# Redesigning a minibinder against a DUF3016 protein

The target is a DUF3016 domain-containing protein from an unclassified Methylobacterium.

Target sequence: MRRVVLAALTGLALGGPAVAQVGVRYVAPERFTDAEDRWASSGRSLRLTLAEMTRIFQDLGSRRLGPDESLDITVLDIDLAGYERPGFGTPSGLRIVQDFTPPRIRLAYALRRGKRVVASGEDTVTDPNFMLTANPRFSTGGLYYERAVLRDWFARRFPVPAGRG

Starting binder: DEDDEDLDDDDDFDEEGIEVQMDGNNLTLSASGGTAAELNVPPEEIKEQIKQLKKMRKSIKKSKDPEDRMIYNLITAMAKVLLKELAQQ

The predicted pose of the binder on its target:
């Protein structure tokens, strides 16, 4: 009799692992510095940016957090890398990126282990050398430059110690 | 009017300095000199985005602004990439 299988089922409680081990919320996102493009109607392009940003936080955080840890992110501002070139006939979502247009993401975070807050703070995530450290050849998905600066931020803020569960 | 939007008619286009990356729906073109252009284009939007790239290209075709000359090259290359993607459907 495989009691381990039965114990595993009861141990899960079928509430499932939190899809939001990294929870992300946005404060007044319609007022963010530069987080939408001109192709989508008002709010629609913003909604796609927020959805992709949430996926990035959750993917990067899940690689860093232990099974008993959770992270709450509150995004206070997004300034995407580059700029949109407004004008007649401009494609929706076209951005021109130059070395003086780094991404900037202002956020607050709270890391919990169980119910205890073990770290919290505010950061502005950016990199003045973002075009040197981001390489499009090795990145996937949208928000390419934003993912790179967030990857570095996660690595510095939430290092994974050896042997910790 | 749409026939004047042929991407191959321009002698000034230089694609040798442009690196192309396409990953899912995200297309990034990088020129030497540290300028890049980025466009997220779902497959169902490829035709419309080509149309808009051609319009932008036409609107800056005669501009002498150095930034416009670099953008012109990047969006010309971008439209060619999207045409190849469309042809593979």
């Amino acid at each position: 009799m495989r009691r381990v299988v039965l114990a595993a089922l009861t141990g899960l409680a079928l509430g499932g692992p939190a899809v939001a081990q990294v929870g992300v919320r946005y404060v007044a996102p319609e007022r963010f510095t530069d987080a939408e493009d001109r192709w989508a109607s008002s709010g629609r392009s913003l909604r796609l940016t927020l959805a992709e940003m949430t996926r990035i936080f959750q993917d990067l955080g899940s690689r860093r957090l232990g099974p008993d840890e959770s992270l709450d992110i509150t995004v206070l501002d997004i300034d995407l890398a580059g700029y949109e070139r407004p004008g007649f006939g401009t494609p929706s979502g076209l951005r021109i990126v130059q070395d003086f247009t780094p991404p900037r993401i202002r956020l607050a975070y709270a890391l919990r282990r169980g119910k205890r807050v073990v770290a919290s703070g505010e950061d502005t995530v950016t990199d003045p050398n973002f075009m040197l450290t981001a390489n499009p050849r090795f990145s996937t998905g949208g928000l390419y430059y934003e993912r790179a600066v967030l990857r570095d931020w996660f690595a510095r803020r939430f290092p994974v110690p050896a042997g910790r569960g | 009017d749409e026939d004047d939007e042929d991407l191959d008619d321009d002698d000034d286009f230089d694609e040798e300095g442009i690196e192309v990356q396409m990953d899912g729906n995200n297309l990034t073109l990088s020129a030497s000199g540290g300028t890049a252009a980025e466009l997220n284009v779902p497959p169902e939007e490829i035709k419309e985005q080509i149309k808009q790239l051609k319009k932008m290209r036409k609107s800056i075709k005669k501009s002498k602004d150095p930034e416009d000359r670099m953008i012109y090259n990047l969006i010309t290359a971008m439209a060619k990439v999207l045409l190849k993607e469309l042809a593979q459907q």

All structures and binding effects here are computed predictions, which only experiments could confirm.

## Step 1: L39→T + I71→W

The starting design is our first reference, the design to beat. Its L39, on strand 3, rests against target P91, G93 and L94, while I71, on helix 2, meets target R85 and I96.

The calculation strongly disfavors the pair and cannot place the binder reliably. Lost hydrophobic contact or crowding by tryptophan could be responsible.

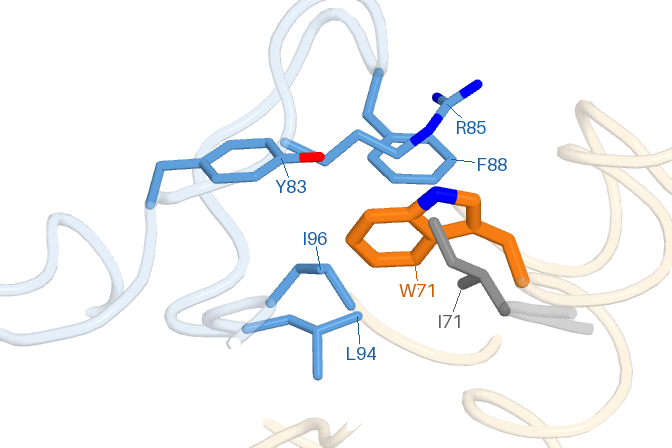
I71→W, with the old side chain in gray, the new one in orange, and target Y83, R85, F88, L94 and I96 in blue. Each close-up shows one of several predicted models, with close polar atoms joined by dashes; the discussion ignores those that don't recur across predictions.

## Step 2: L53→I + I75→V

Binder L53, on helix 1, contacts target P91, and I75, on helix 2, grazes target L94.

Predicted binding is about the same, so the reference stays. Both replacements keep those contacts, as is plausible for swaps among similar hydrophobic side chains.

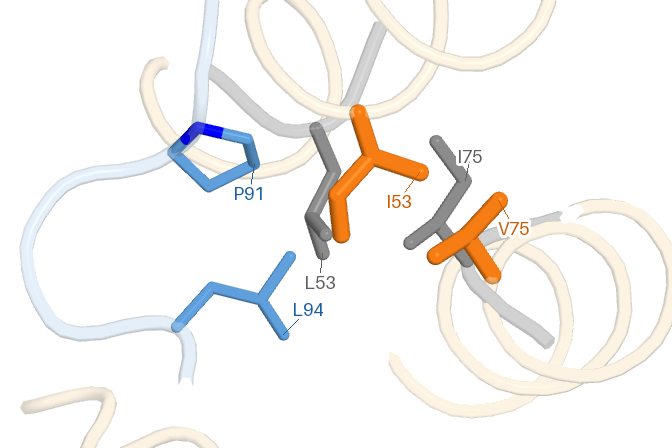
L53→I and I75→V beside target P91 and L94.

## Step 3: E19→A + G34→L

On binder strand 1, E19 has no lasting target contact. G34, on strand 3, brushes target V97, Q98, D99 and M131.

By the model, this variant is far less likely to bind, and its position is uncertain. Leucine may not fit where glycine does, though the changes are not tested separately.

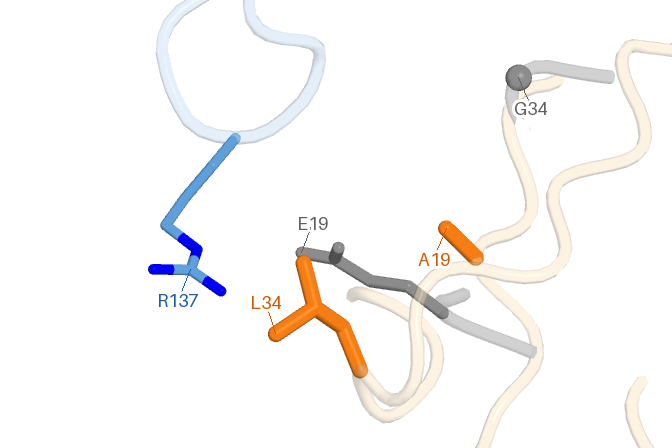
G34→L and E19→A overlaid on the reference pose, with target R137.

## Step 4: L39→F + I60→K + D68→K

Binder L39 touches target P91, G93 and L94. I60, on helix 1, just reaches target R85, with which D68, on helix 2, forms a salt bridge.

The modelled interaction gets much weaker. F39 keeps the same partners, K60 hydrogen-bonds to the backbone of target G89, and K68 lies against target F88. Trading a salt bridge for positive charges near an arginine is a likely cost.

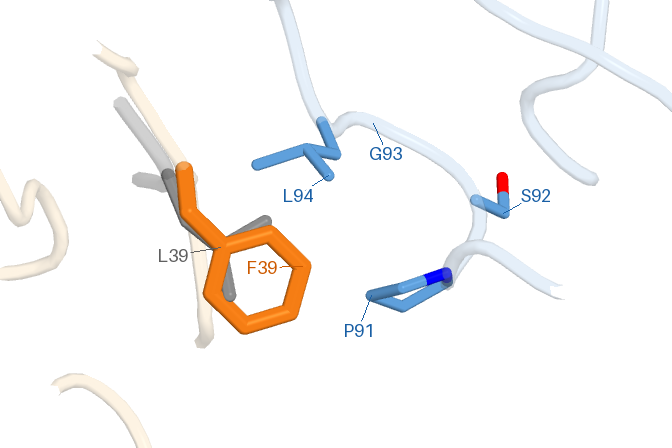
L39→F beside target P91, S92, G93 and L94.

## Step 5: A37→L + N40→H

Both positions lie on binder strand 3. A37 only skims target L94, R95 and I96, and N40 has no consistent partner.

This pair is predicted to bind better and becomes the reference. L37 nestles against target L94 and I96, while H40 reaches target G43, R44 and L48. Leucine probably covers a hydrophobic patch that alanine leaves open, but either change could supply the gain.

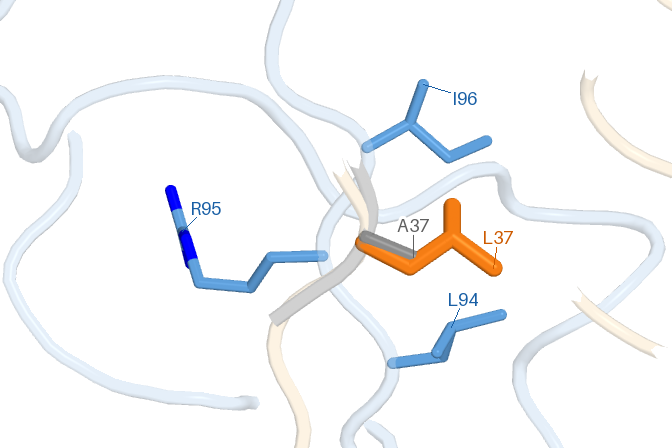
A37→L beside target L94, R95 and I96.

## Step 6: L37→W + M56→F

The binder's new L37 contacts target L94 and I96. M56, on helix 1, lies against target F88, S92 and L94.

Predicted binding falls sharply, and no dependable arrangement of the complex emerges. One or both rigid rings may be too bulky in this combination.

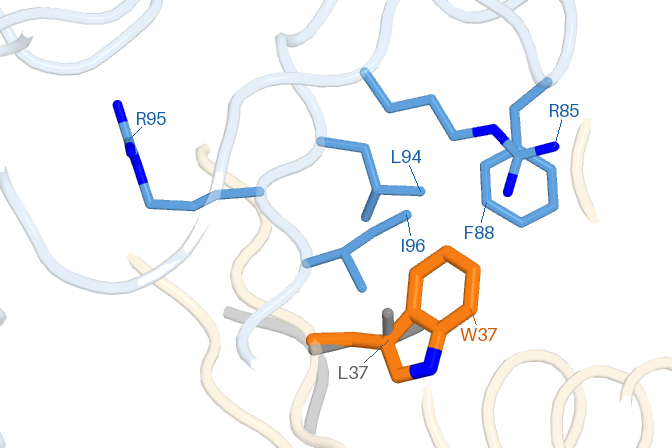
L37→W among target R85, F88, L94, R95 and I96.

## Step 7: T35→L + E38→D + E45→T

On binder strand 3, T35 touches target Q98, while E38 pairs its backbone with target R95 and contacts V97 and Y145. E45, on helix 1, hydrogen-bonds to target S42.

The calculation shows no clear preference, and the reference is kept. L35 and T45 still touch the same partners. The shorter D38 retains only the backbone bond, suggesting that this position's other contacts are dispensable or compensated for.

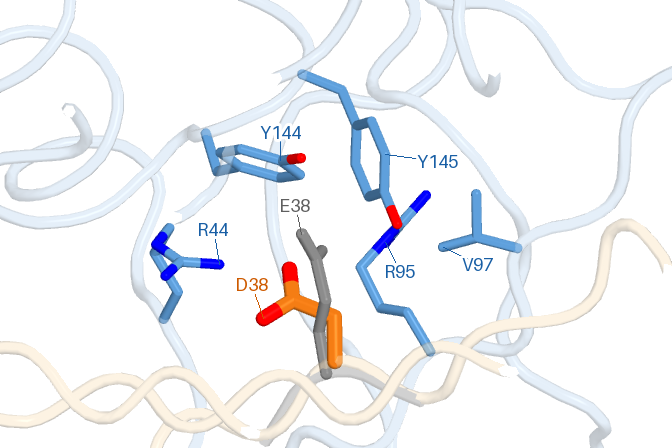
E38→D with target R44, R95, V97, Y144 and Y145.

## Step 8: Q21→M + E67→S

Binder Q21, on strand 1, sits against target P136. E67, on helix 2, hydrogen-bonds to target Q98.

The modelled interaction is essentially unchanged, so neither change is kept. M21 adds contact with target Y144, and S67 preserves the hydrogen bond. An extra contact need not bring a predicted gain.

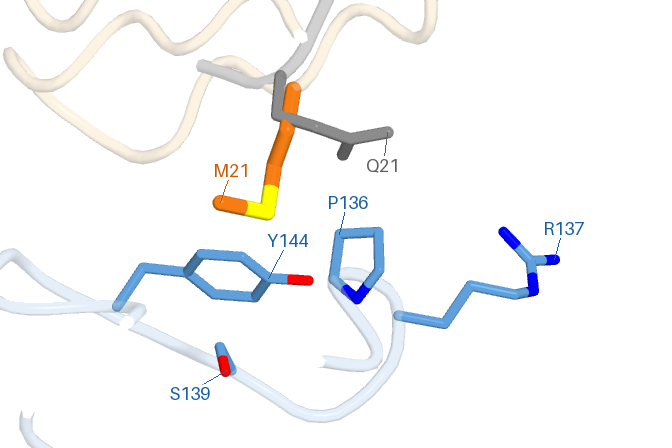
Q21→M near target P136, R137, S139 and Y144.

## Step 9: Q21→H + D23→S + T28→V

On binder strand 1, Q21 meets target P136, while D23 touches target T140 and bonds to the G141 backbone. T28, on strand 2, contacts target Y144.

The calculation favors this trio, making it the reference. H21 adds target Y144, V28 adds target Y145, and S23 keeps aspartate's contacts without its charge. A ring and a nonpolar side chain plausibly suit these tyrosines, although the credit belongs to the set.

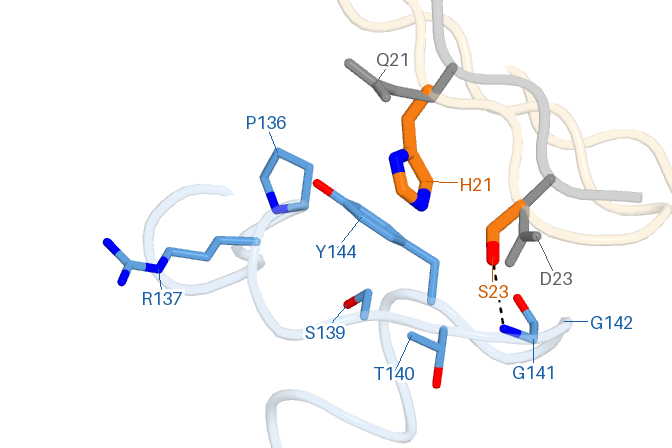
Q21→H and D23→S near target P136, T140, G141 and Y144.

## Step 10: E38→R + E45→K

Binder E38 pairs with the backbone of target R95 but sits near the similarly charged E146. Binder E45 hydrogen-bonds to target S42.

With both charges reversed, the design is predicted to bind worse. R38 gains a salt bridge to target E146 and bonds to the backbones of A81 and G142, yet also approaches the positive R95. K45 loses its partner, and binder H21 and V28 each lose a tyrosine contact. These costs may outweigh the new bonds.

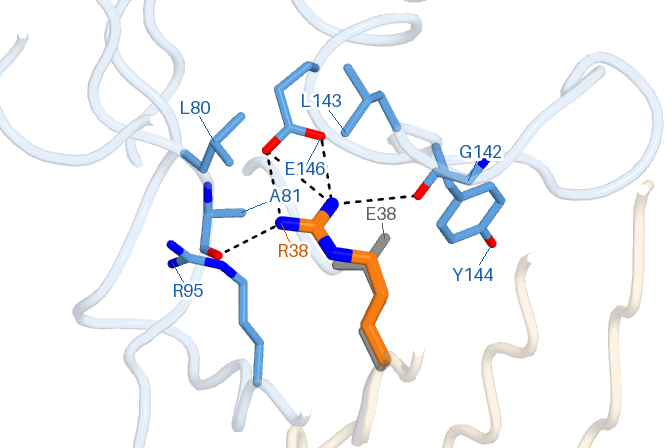
E38→R among target A81, R95, G142 and E146.

## Step 11: L39→Y + H40→Y + D68→N

In the reference, L39 touches target L94, H40 touches target L48, and D68 makes its salt bridge to target R85.

The model rates this variant less likely to bind. Y39 contacts target G93 and L94, and Y40 shifts to target G43 and R44. N68 holds target R85 through a hydrogen bond alone, so the lost charge pairing may again contribute.

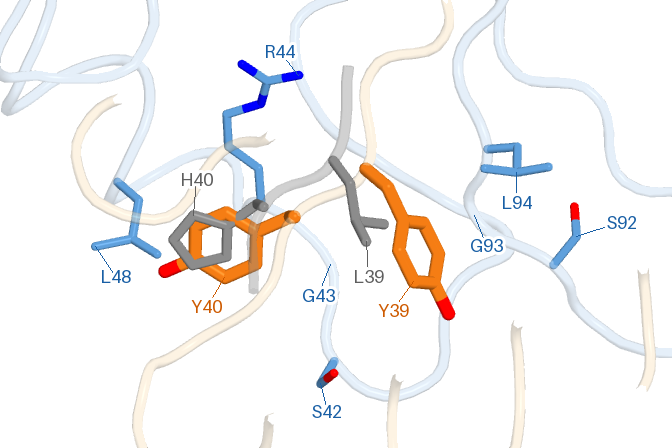
H40→Y and L39→Y near target G43, R44, L48, G93 and L94.

## Step 12: E48→Q + E67→T

Binder E48, on helix 1, makes no persistent target contact, whereas E67 hydrogen-bonds to target Y83 and Q98.

Predicted binding holds level, and the reference stands. T67 loses both bonds and only grazes target Q98, suggesting that those bonds contribute little.

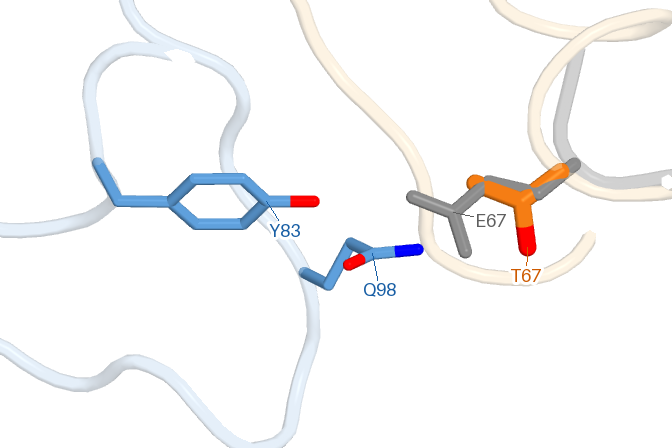
E67→T beside target Y83 and Q98.

## Step 13: A36→Y + M56→T + E67→L

Binder A36, on strand 3, pairs backbones with target V97. M56 contacts target F88, S92 and L94, and E67 bonds to target Y83 and Q98.

The combination is heavily disfavored by the calculation. Y36 keeps its backbone bond and adds target M131, P136 and Y145, but binder H21 and S23 lose contacts. T56 retains only target F88, and L67 loses the hydrogen bonds. Tyrosine may displace strand 1, while threonine may be too short to cover the target's loop.

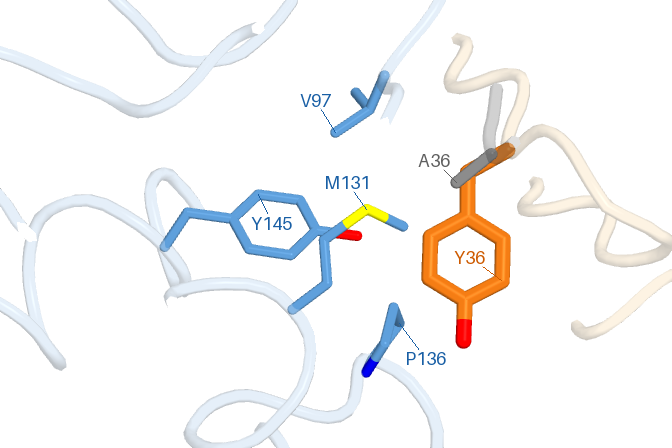
A36→Y among target V97, M131, P136 and Y145.

## Step 14: S30→N + L37→S + E48→S

Neither S30, on binder strand 2, nor E48 consistently touches the target. L37 rests against target L94 and I96.

Binding becomes far less likely by the model, which finds no convincing placement. Small, polar serine probably cannot replace leucine's hydrophobic contact, though the other changes may contribute.

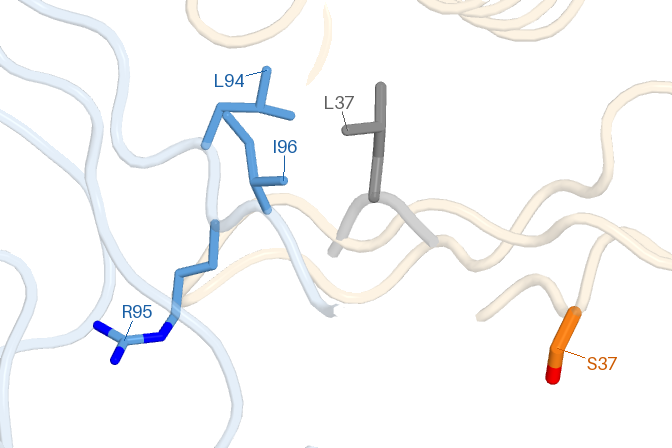
L37→S overlaid on the reference pose, with target L94, R95 and I96.

## Step 15: T35→I + Q49→K + M56→F

Binder T35 touches target Q98. On helix 1, Q49 hydrogen-bonds to target S42 and the S92 backbone, and M56 contacts target F88, S92 and L94.

The modelled interaction gets stronger, and all three changes enter the reference. I35 stays against target Q98, K49 bonds to both serines' backbones, and F56 lies across target R85, G89, T90 and P91. Binder G34 also gains a backbone bond with target D99.

Longer strand pairing and a ring against the loop may both help. Since M56→F also appears in step 6, L37→W now looks the likelier problem there.

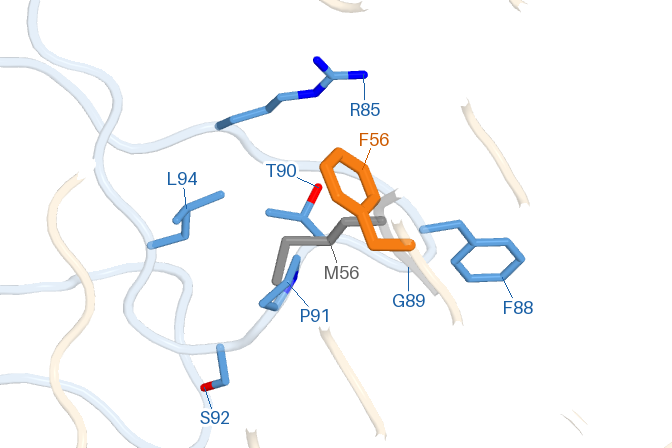
M56→F beside target R85, F88, G89, T90 and P91.

## Step 16: S30→L + I35→V + E38→K

Binder S30 skims target Y145, and I35 contacts target Q98. E38 pairs with target R95 and touches V97 and Y145, close to E146.

Predicted binding is worse, so the reference remains. L30 and V35 make only glancing contacts. K38 gains a bond to the backbone of target G142 but leaves Y145, and binder S23, N26 and V28 each lose an interaction. As in step 10, a positive residue at 38 may disturb the neighboring strands' contacts.

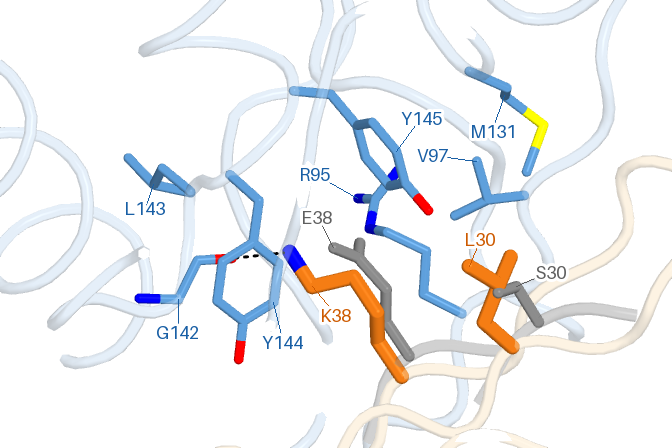
E38→K and S30→L near target R95, V97, M131, G142 and Y145.

## The resulting design

The best design comes from step 15 and is predicted to bind far better than the start, with a confidently modelled interface. It carries Q21→H + D23→S + T28→V + T35→I + A37→L + N40→H + Q49→K + M56→F.

Final binder: DEDDEDLDDDDDFDEEGIEVHMSGNNLVLSASGGIALELHVPPEEIKEKIKQLKKFRKSIKKSKDPEDRMIYNLITAMAKVLLKELAQQ

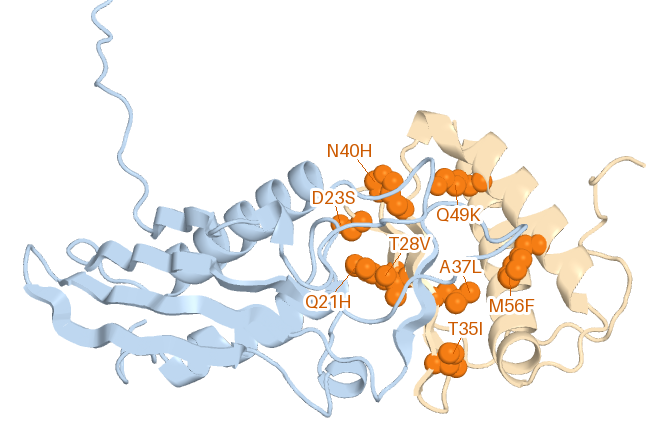
The final complex, with the target in pale blue, the binder in pale orange and the changed side chains as orange spheres.

## What this target wants from a binder

The predictions favor a strand that pairs with the target's backbone: binder G34, A36, E38 and H40 bond to target D99, V97, R95 and G93, respectively. Along it, they favor small residues at 34 and 36, leucine at 37 against target L94 and I96, and leucine at 39 against target G93 and L94.

Around that strand, the favored binder places histidine at 21 and valine at 28 against the target's Y144 and Y145 patch, and an aromatic ring at 56 against the loop around target P91. Hydrogen-bond donors at 23 and 49 reach the target's backbone, and aspartate at 68 pairs with target R85. Binder position 67 tolerates small polar residues.

The calculation disfavors designs with tryptophan or serine at 37, threonine or aromatics at 39, bulk at 34 or 36, positive charge at 38, or no acid at 68. Every step combines changes, so these preferences are inferences about individual positions.